Side-chain swaps in a nanobody against an Alcanivorax aldolase

The target is 2,4-dihydroxyhept-2-ene-1,7-dioic acid aldolase from Alcanivorax.

Target sequence, possibly a single domain: MEHAHGFAATGQASLYLKKLCRHFSHKLETQFDDHNGVIRFPFGTCELSADEQALHLHCQAGSNDLERLREIIDSHLARFTTREPVTLRWH

Starting nanobody, numbered sequentially along the chain: QVQLQESGGGLVQAGGSLRLSCAAAGRTDSIYNMGWFRQAPGKEREFVGTMYWEGGPTYYADSVKGRFIISRDNAKNTVYLQMNSLKPEDTAVYYCAALVRDPASFRFEKYWGQGTQVTVSS

Here is the predicted structure of the unmutated complex.
């Protein structure tokens, strides 16, 4: 298992957490509230934390799947924003 | 439970430097990141910067990038904020914050210190 950490400074962190989790809850095992979330992909997991000013993601997957997981998250987050684009910085 | 204590605040002239400290106590083995927020009078609390515990990268708000540096003690559980080239606009109460991860529940918890005052005079 490898992991990646995503970060964004945003005043809309809880909104984006909920939008991501709500979107994936239609097909995937997902739990969330205003400040915490987890999305269970077949090939990995994404854990989310939001406060008023920051969004944090912790993704885990096998070596060949971690980049795919990040791309899925980045692409979906980009679709939710017309007022305040959010780009995660990953490490 | 994690307890955070800030120290090192004070009065400094514009252009000066100040170093804040934040000591963490309690269940510190689960710290995910630690960082700094600030609140100026009449304004909302804003993000200053954070340091991730594993791997160690730091992220900063644009308003402080290049002037503020987050570091930690090799003994761990203490983070520092080195503030250089201070401006009157940096005047605020500075809060230490810790994000703690529980791997059994896959949940994060946020803990806050009580704050330390930084005042930058002309």
């Amino acid at each position: 298992m490898e992991h990646a950490h995503g970060f964004a400074a945003t005043g809309q962190a809880s909104l984006y957490l909920k939008k991501l989790c709500r979107h994936f809850s239609h097909k995937l095992e997902t739990q969330f509230d205003d400040h915490n979330g987890v999305i269970r992909f077949p090939f990995g997991t994404c854990e989310l934390s939001a406060d008023e000013q920051a969004l944090h993601l912790h993704c885990q997957a096998g070596s060949n799947d971690l980049e795919r997981l990040r791309e899925i998250i980045d692409s979906h987050l980009a679709r939710f924003t017309t007022r305040e684009p959010v780009t995660l910085r990953w490490h | 439970q994690v307890q955070l204590q800030e120290s090192g605040g004070g009065l400094v002239q514009a252009g000066g430097s100040l170093r804040l400290s934040c000591a963490a106590a309690g269940r510190t083995d689960s710290i995910y990141n630690m960082g700094w927020f600030r609140q100026a009078p009449g304004k909302e609390r804003e993000f200053v910067g954070t340091m991730y515990w594993e791997g160690g990268p730091t992220y900063y708000a644009d308003s402080v990038k290049g002037r503020f540096i987050i570091s930690r003690d090799n003994a761990k559980n203490t983070v520092y904020l080195q503030m250089n080239s201070l401006k009157p606009e940096d005047t605020a109460v500075y809060y230490c914050a810790a994000l703690v991860r529980d791997p059994a529940s896959f949940r994060f918890e946020k803990y806050w210190g009580q704050g330390t005052q930084v005042t930058v005079s002309s």

Every structure and every change in binding described here is a computed prediction, and none has been measured.

1. The first candidate makes two swaps in the nanobody's CDR2 loop, Y52E and Y59T. Tyr52 lies against the target's His5, Phe7 and His91 and hydrogen-bonds to His56, while Tyr59 touches Phe7, Arg89 and His91 and hydrogen-bonds to His91. The result is a far poorer predicted binder, with no reliable pose. Losing two aromatic rings probably matters, though their effects cannot be separated here. The starting design remains the template, the best design so far and the base for the next swap.

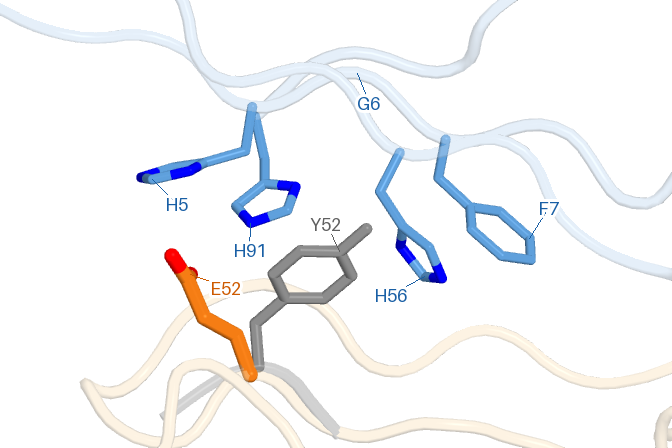
Y52E laid onto the template's pose near target His5, Phe7, His56 and His91, with the old side chain gray, the new one orange and target residues blue. Each close-up shows one of several predicted models, with close polar atoms joined by dashes; the text counts only contacts that most of the models share.

2. Y59I changes only the CDR2 tyrosine that rests on the target's Phe7, Arg89 and His91. This too is a much poorer predicted binder, and it cannot be placed with confidence. Isoleucine is hydrophobic but has neither a flat ring nor a hydroxyl for His91, so greasiness alone seems insufficient here.

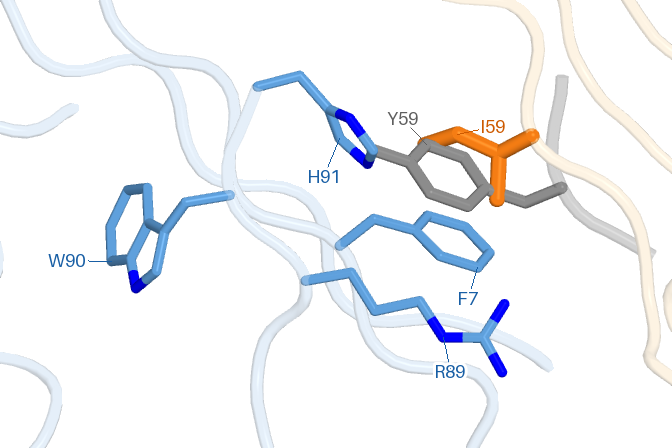
Y59I beside the target's Phe7, Arg89, Trp90 and His91.

3. In CDR1, Y32R replaces a tyrosine that hydrogen-bonds to the target's His5 and sits against both His5 and His58. The swap yields a far poorer predicted binder. No dependable pose emerges, but a flexible, charged arginine is plausibly a weak substitute for a ring lying against two histidines.

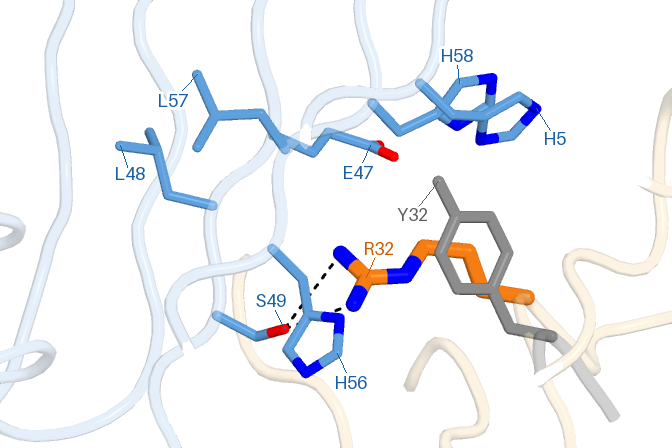
Y32R with nearby target residues, including His5, His56 and His58.

4. Next come N33H in CDR1 and F106Y in CDR3. Asn33 hydrogen-bonds to the target's His56, and Phe106 leans on its Arg40 and Glu47. Together the swaps make a much poorer predicted binder whose position on the target is uncertain. Both enlarge a side chain, so crowding is possible, but neither can be singled out.

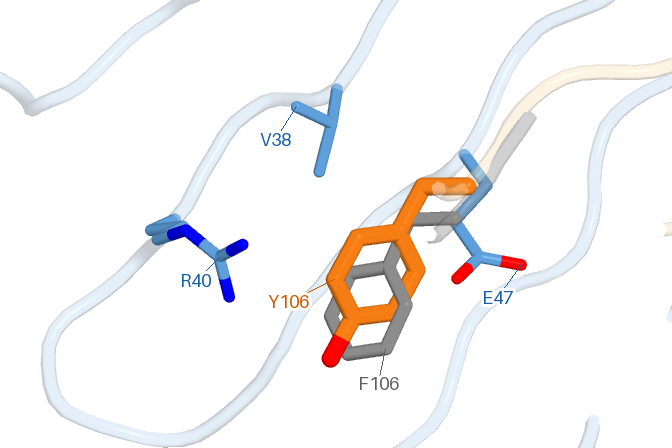
F106Y next to the target's Val38, Arg40 and Glu47.

5. F108S alters a CDR3 residue whose ring covers the target's Glu47, Leu48 and Ser49, and which has a backbone hydrogen bond with Asn36. The candidate is a far poorer predicted binder and finds no convincing pose. Serine is probably too small to cover this stretch of strand.

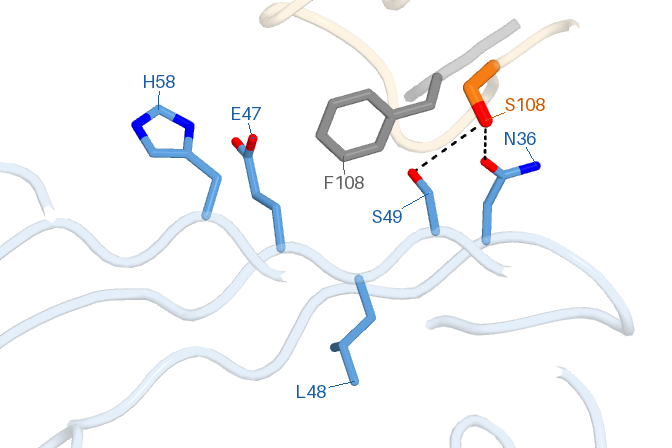
F108S among target residues Asn36, Glu47, Leu48, Ser49 and His58.

6. Further along CDR3, K110F replaces the lysine that forms a salt bridge with Asp51 in a target loop. What comes out is a much poorer predicted binder, without a trustworthy model of the complex. Phenylalanine cannot pair with a carboxylate, and that missing charge partner is the likely cost.

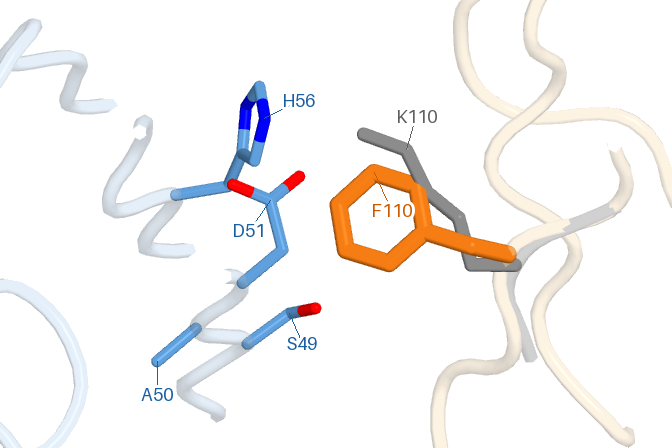
K110F laid onto the template's pose near the target's Ser49, Asp51 and His56.

7. F108Y adds a hydroxyl to the CDR3 ring lying over the target's Glu47, Leu48 and Ser49. This candidate is a far better predicted binder and becomes the template. Tyr108 keeps the backbone bond with Asn36, still rests on Glu47 and Ser49, and gains hydrogen bonds to Glu47 and His58. These bonds apparently outweigh the packing lost at Leu48 and around the nanobody's Tyr52 and Leu99.

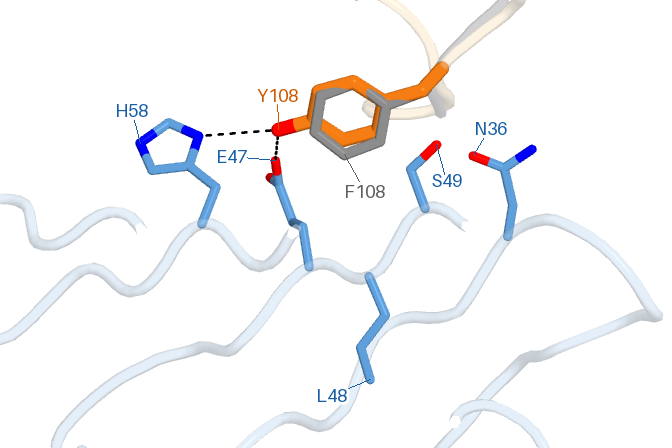
F108Y with the target's Asn36, Glu47, Leu48, Ser49 and His58.

8. N33H now appears alone, replacing the CDR1 asparagine that hydrogen-bonds to the target's His56. Compared with the new template, it is a poorer predicted binder. His33 both bonds to His56 and presses against it, but the nanobody's Tyr52 loses its own bond to that residue. The larger side chain may disturb how the two share His56, and added packing by the nanobody's Tyr52 and Phe106 does not compensate.

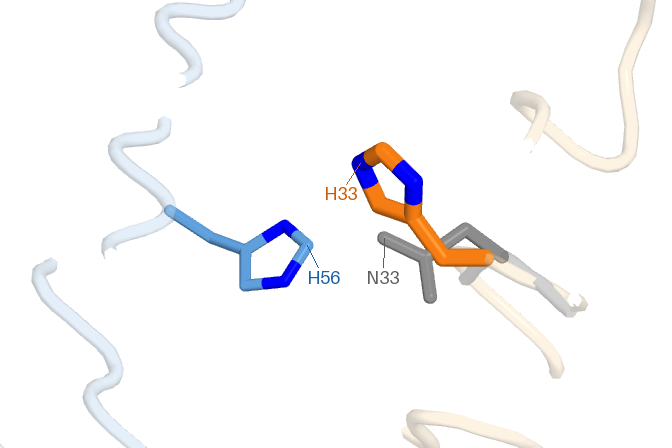
N33H beside the target's His56.

9. Y52G removes the CDR2 side chain that, in this template, hydrogen-bonds to the target's His56 and touches His91. A far poorer predicted binder results. Gly52 makes no lasting contact, the pose shifts, and the nanobody's Tyr59 loses its hold on His91. Glycine likely loosens the loop as well as emptying the site, which would explain why another residue suffers.

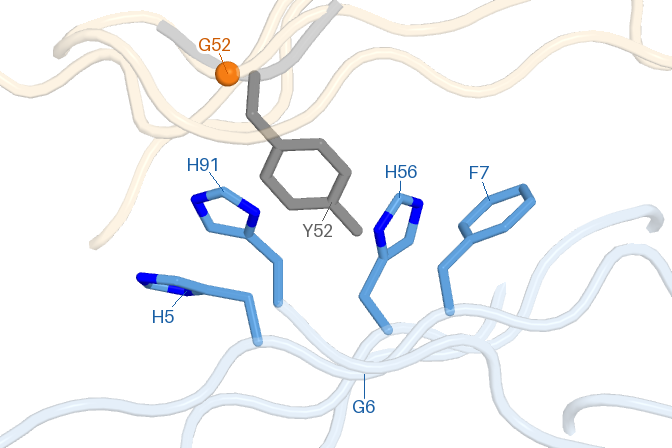
Y52G near the target's His5, Gly6, Phe7, His56 and His91.

10. Y52W puts tryptophan in place of the same tyrosine, the partner of target His56 and His91. It is about as good a predicted binder as the template, which is kept. Trp52 lacks the His56 bond but spreads across His5, Phe7 and His91, while a few contacts elsewhere come and go. Broader aromatic packing seems roughly to repay the lost bond.

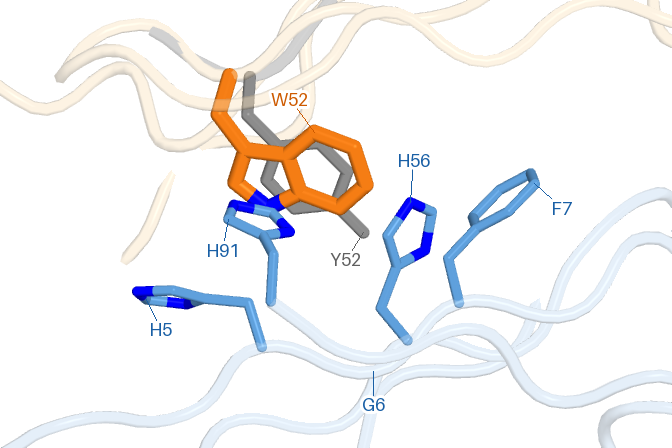
Y52W facing target His5, Gly6, Phe7, His56 and His91.

11. Also in CDR2, G56V gives a side chain to a glycine that only grazes the target's His91. The candidate is a much poorer predicted binder. Val56 settles against His91, and the nanobody's Trp53 and Phe106 gain packing too, so the contacts do not explain the result. The loop may need a backbone shape that glycine adopts easily and valine resists.

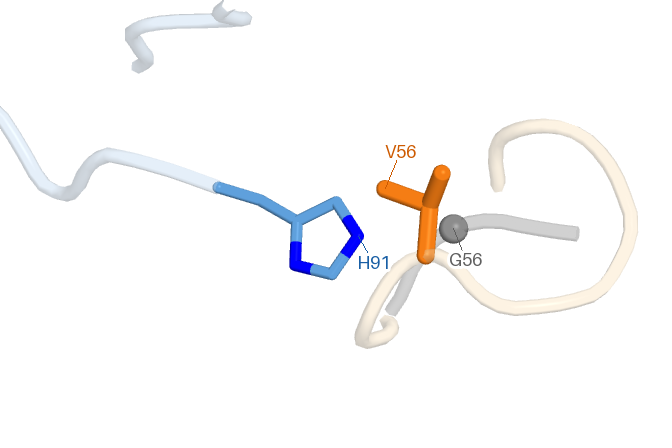
G56V alongside the target's His91.

12. L99F enlarges the CDR3 leucine that sits against the target's His56. This gives a far poorer predicted binder, and no pose can be assigned reliably. A rigid ring may simply not fit the space that leucine occupies.

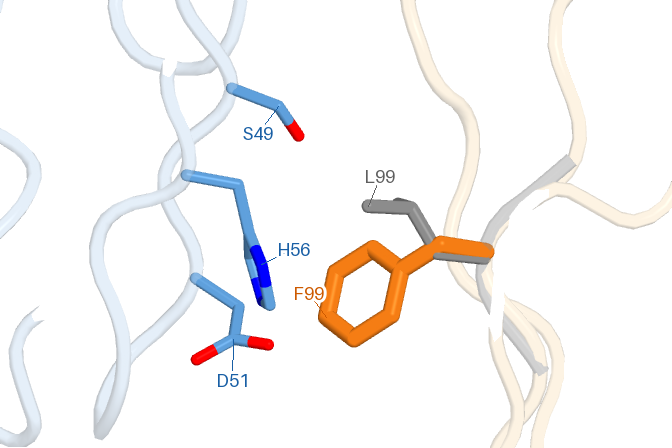
L99F laid onto the template's pose by the target's Ser49, Asp51 and His56.

13. F106L swaps a CDR3 ring that now only brushes the target's Val38, Arg40 and Glu47. The candidate is a better predicted binder and takes over as the template. Leu106 nestles against Val38 and Glu47, and the nanobody's Arg101 gains contact with target His58. The smaller, branched side chain probably fits these strands more closely than the ring does.

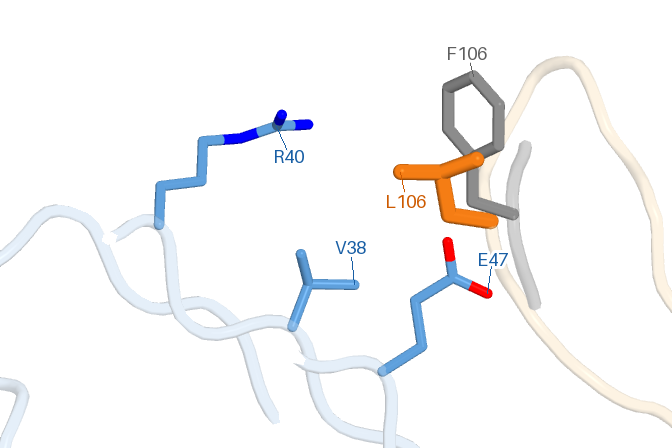
F106L with target residues Val38, Arg40 and Glu47.

14. Y108H replaces the CDR3 tyrosine that hydrogen-bonds to the target's Glu47 and His58 and lies on Glu47 and Ser49. With histidine, the nanobody is a far poorer predicted binder. His108 retains the Glu47 bond, the backbone bond with Asn36 and the Ser49 contact, but loses the His58 bond and the packing on Glu47. Despite new contacts elsewhere, the shorter side chain seems unable to match tyrosine's reach and coverage.

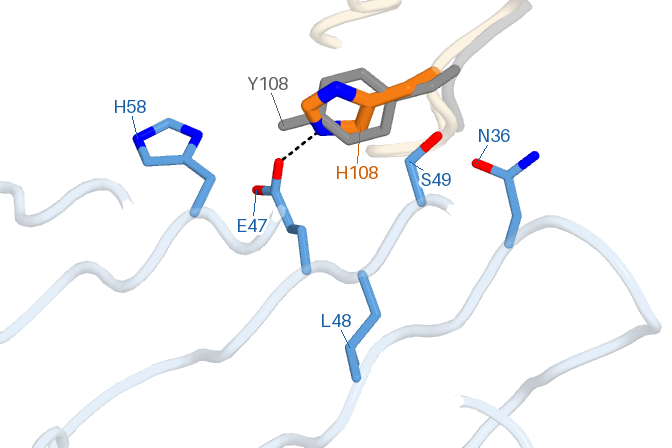
Y108H near the target's Asn36, Glu47, Ser49 and His58.

15. This candidate combines N33T in CDR1 with P57V in CDR2. Asn33 hydrogen-bonds to the target's His56, and Pro57 rests on its His91. The pair makes a better predicted binder, and both swaps pass into the template. Thr33 hardly reaches His56, Val57 keeps the His91 contact, and the nanobody's Tyr52 gains packing on His5 and a hydrogen bond to the backbone of target Gly6. Better seating of Tyr52 may be the benefit, though neither swap can be credited alone.

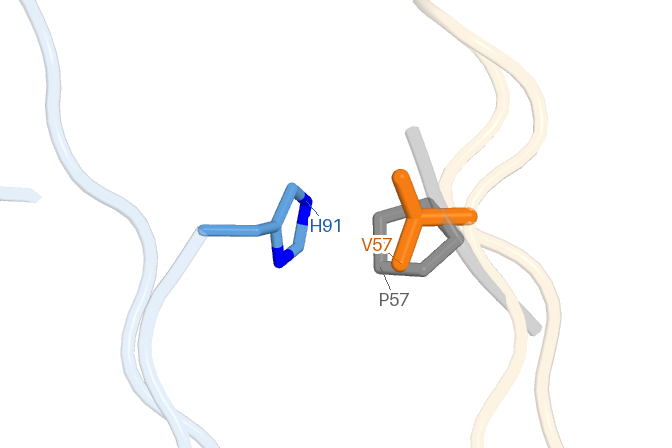
P57V next to the target's His91.

16. R107N takes the charge off a CDR3 residue that forms a salt bridge with the target's Asp33 and touches Asn36. It is neither a better nor a poorer predicted binder to any clear degree, so the template keeps arginine. Asn107 holds the Asn36 contact without the salt bridge. That charge pair apparently contributes little, perhaps because water competes for it.

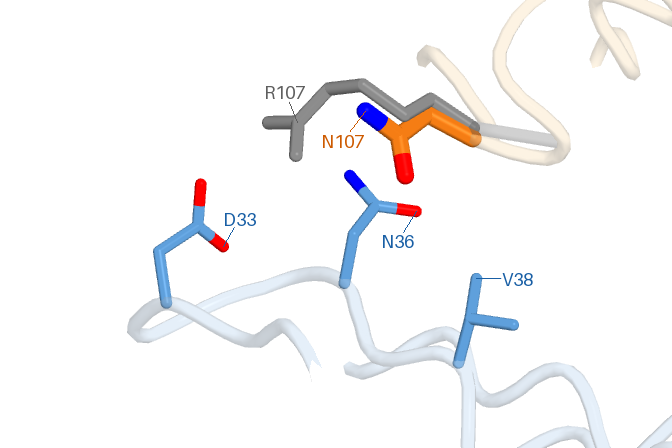
R107N beside target Asp33, Asn36 and Val38.

17. T50L and Y52T arrive together in CDR2. Thr50 touches the target's Phe7, while Tyr52 contacts His5, Phe7 and His91 and hydrogen-bonds to His56 and the Gly6 backbone. The outcome is a much poorer predicted binder. Leu50 reaches both Phe7 and His56, but Thr52 has no consistent contact with the target. Loss of the tyrosine's network is a likely cause, although leucine may carry a cost of its own.

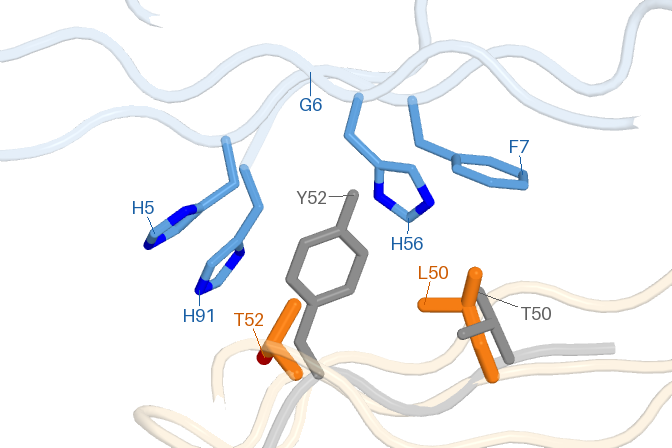
T50L and Y52T with the target's His5, Gly6, Phe7, His56 and His91.

18. In CDR3, R101Y replaces an arginine that forms a salt bridge with the target's Glu47 and lies along His58. The tyrosine version is a poorer predicted binder. Tyr101 merely skims Glu47, and the nanobody's Leu106 loses its packing on Val38 and Glu47. Arginine therefore seems both to supply a matching charge and to help position the loop.

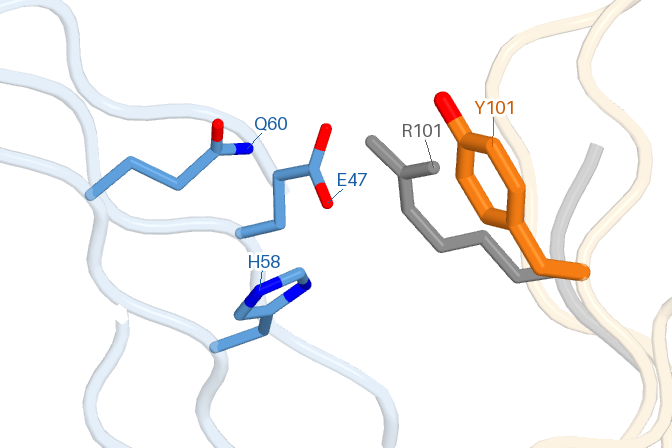
R101Y near target residues Glu47, His58 and Gln60.

19. Y52A trims to a methyl group the CDR2 side chain that engages the target's His5, Gly6, Phe7, His56 and His91. This leaves a poorer predicted binder, and the template stands. Ala52 touches only His91, so the missing ring and hydrogen bonds probably account for the drop. The penalty is milder than with glycine, perhaps because alanine keeps the backbone firmer, though the two swaps are made on different templates.

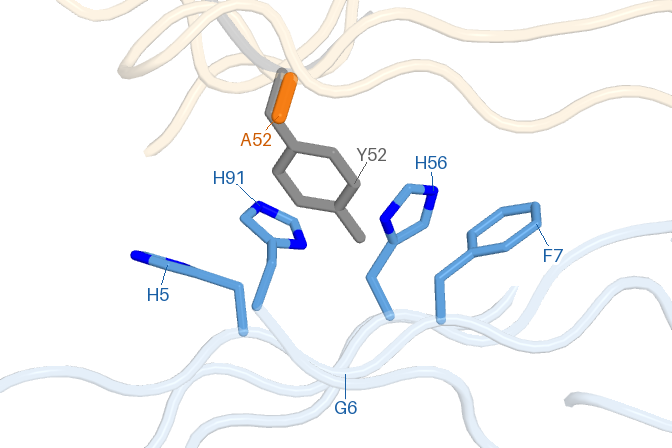
Y52A among the target's His5, Gly6, Phe7, His56 and His91.

The best design overall is candidate 15, which carries N33T, P57V, F106L and F108Y. It is a far better predicted binder than the starting nanobody, and its interface is modelled with confidence.

Final sequence: QVQLQESGGGLVQAGGSLRLSCAAAGRTDSIYTMGWFRQAPGKEREFVGTMYWEGGVTYYADSVKGRFIISRDNAKNTVYLQMNSLKPEDTAVYYCAALVRDPASLRYEKYWGQGTQVTVSS

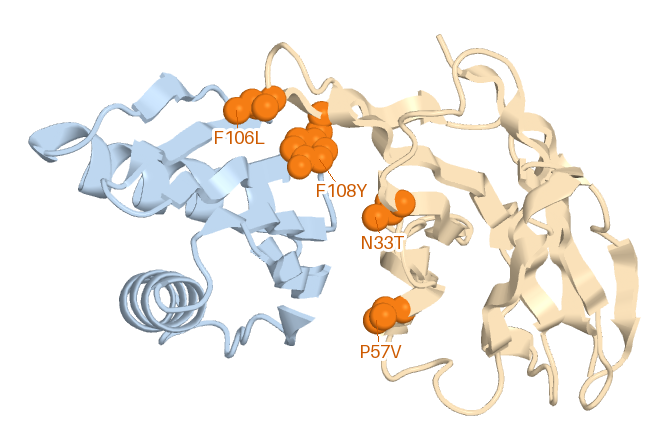
The whole final complex, with the target pale blue, the nanobody pale orange and side chains that differ from the start as orange spheres.

On this target's histidine-rich strands, the predictions favor aromatic rings that can also form hydrogen bonds. The clearest case is the nanobody's Tyr108, which covers target Glu47 and Ser49 while bonding to Glu47 and His58. They also favor keeping Tyr32 against target His5 and His58, and Tyr59 against target Phe7 and His91. Nanobody position 52 does best with a large ring, either tyrosine or tryptophan.

Opposite the target's Glu47 and Asp51, the predictions favor the positive charges of Arg101 and Lys110 over the aromatic replacements tried, whereas the charge on the nanobody's Arg107 looks dispensable. Leucine is preferred to phenylalanine at nanobody positions 99 and 106, and Thr33 and Val57 are favored as a pair.

For predicted binding, the nanobody changes to avoid are shrinking the interface tyrosines, putting arginine at 32 or histidine at 33, and replacing Gly56 with valine. That last swap adds contacts and still fares badly, so an extra contact is not enough reason to expect tighter binding.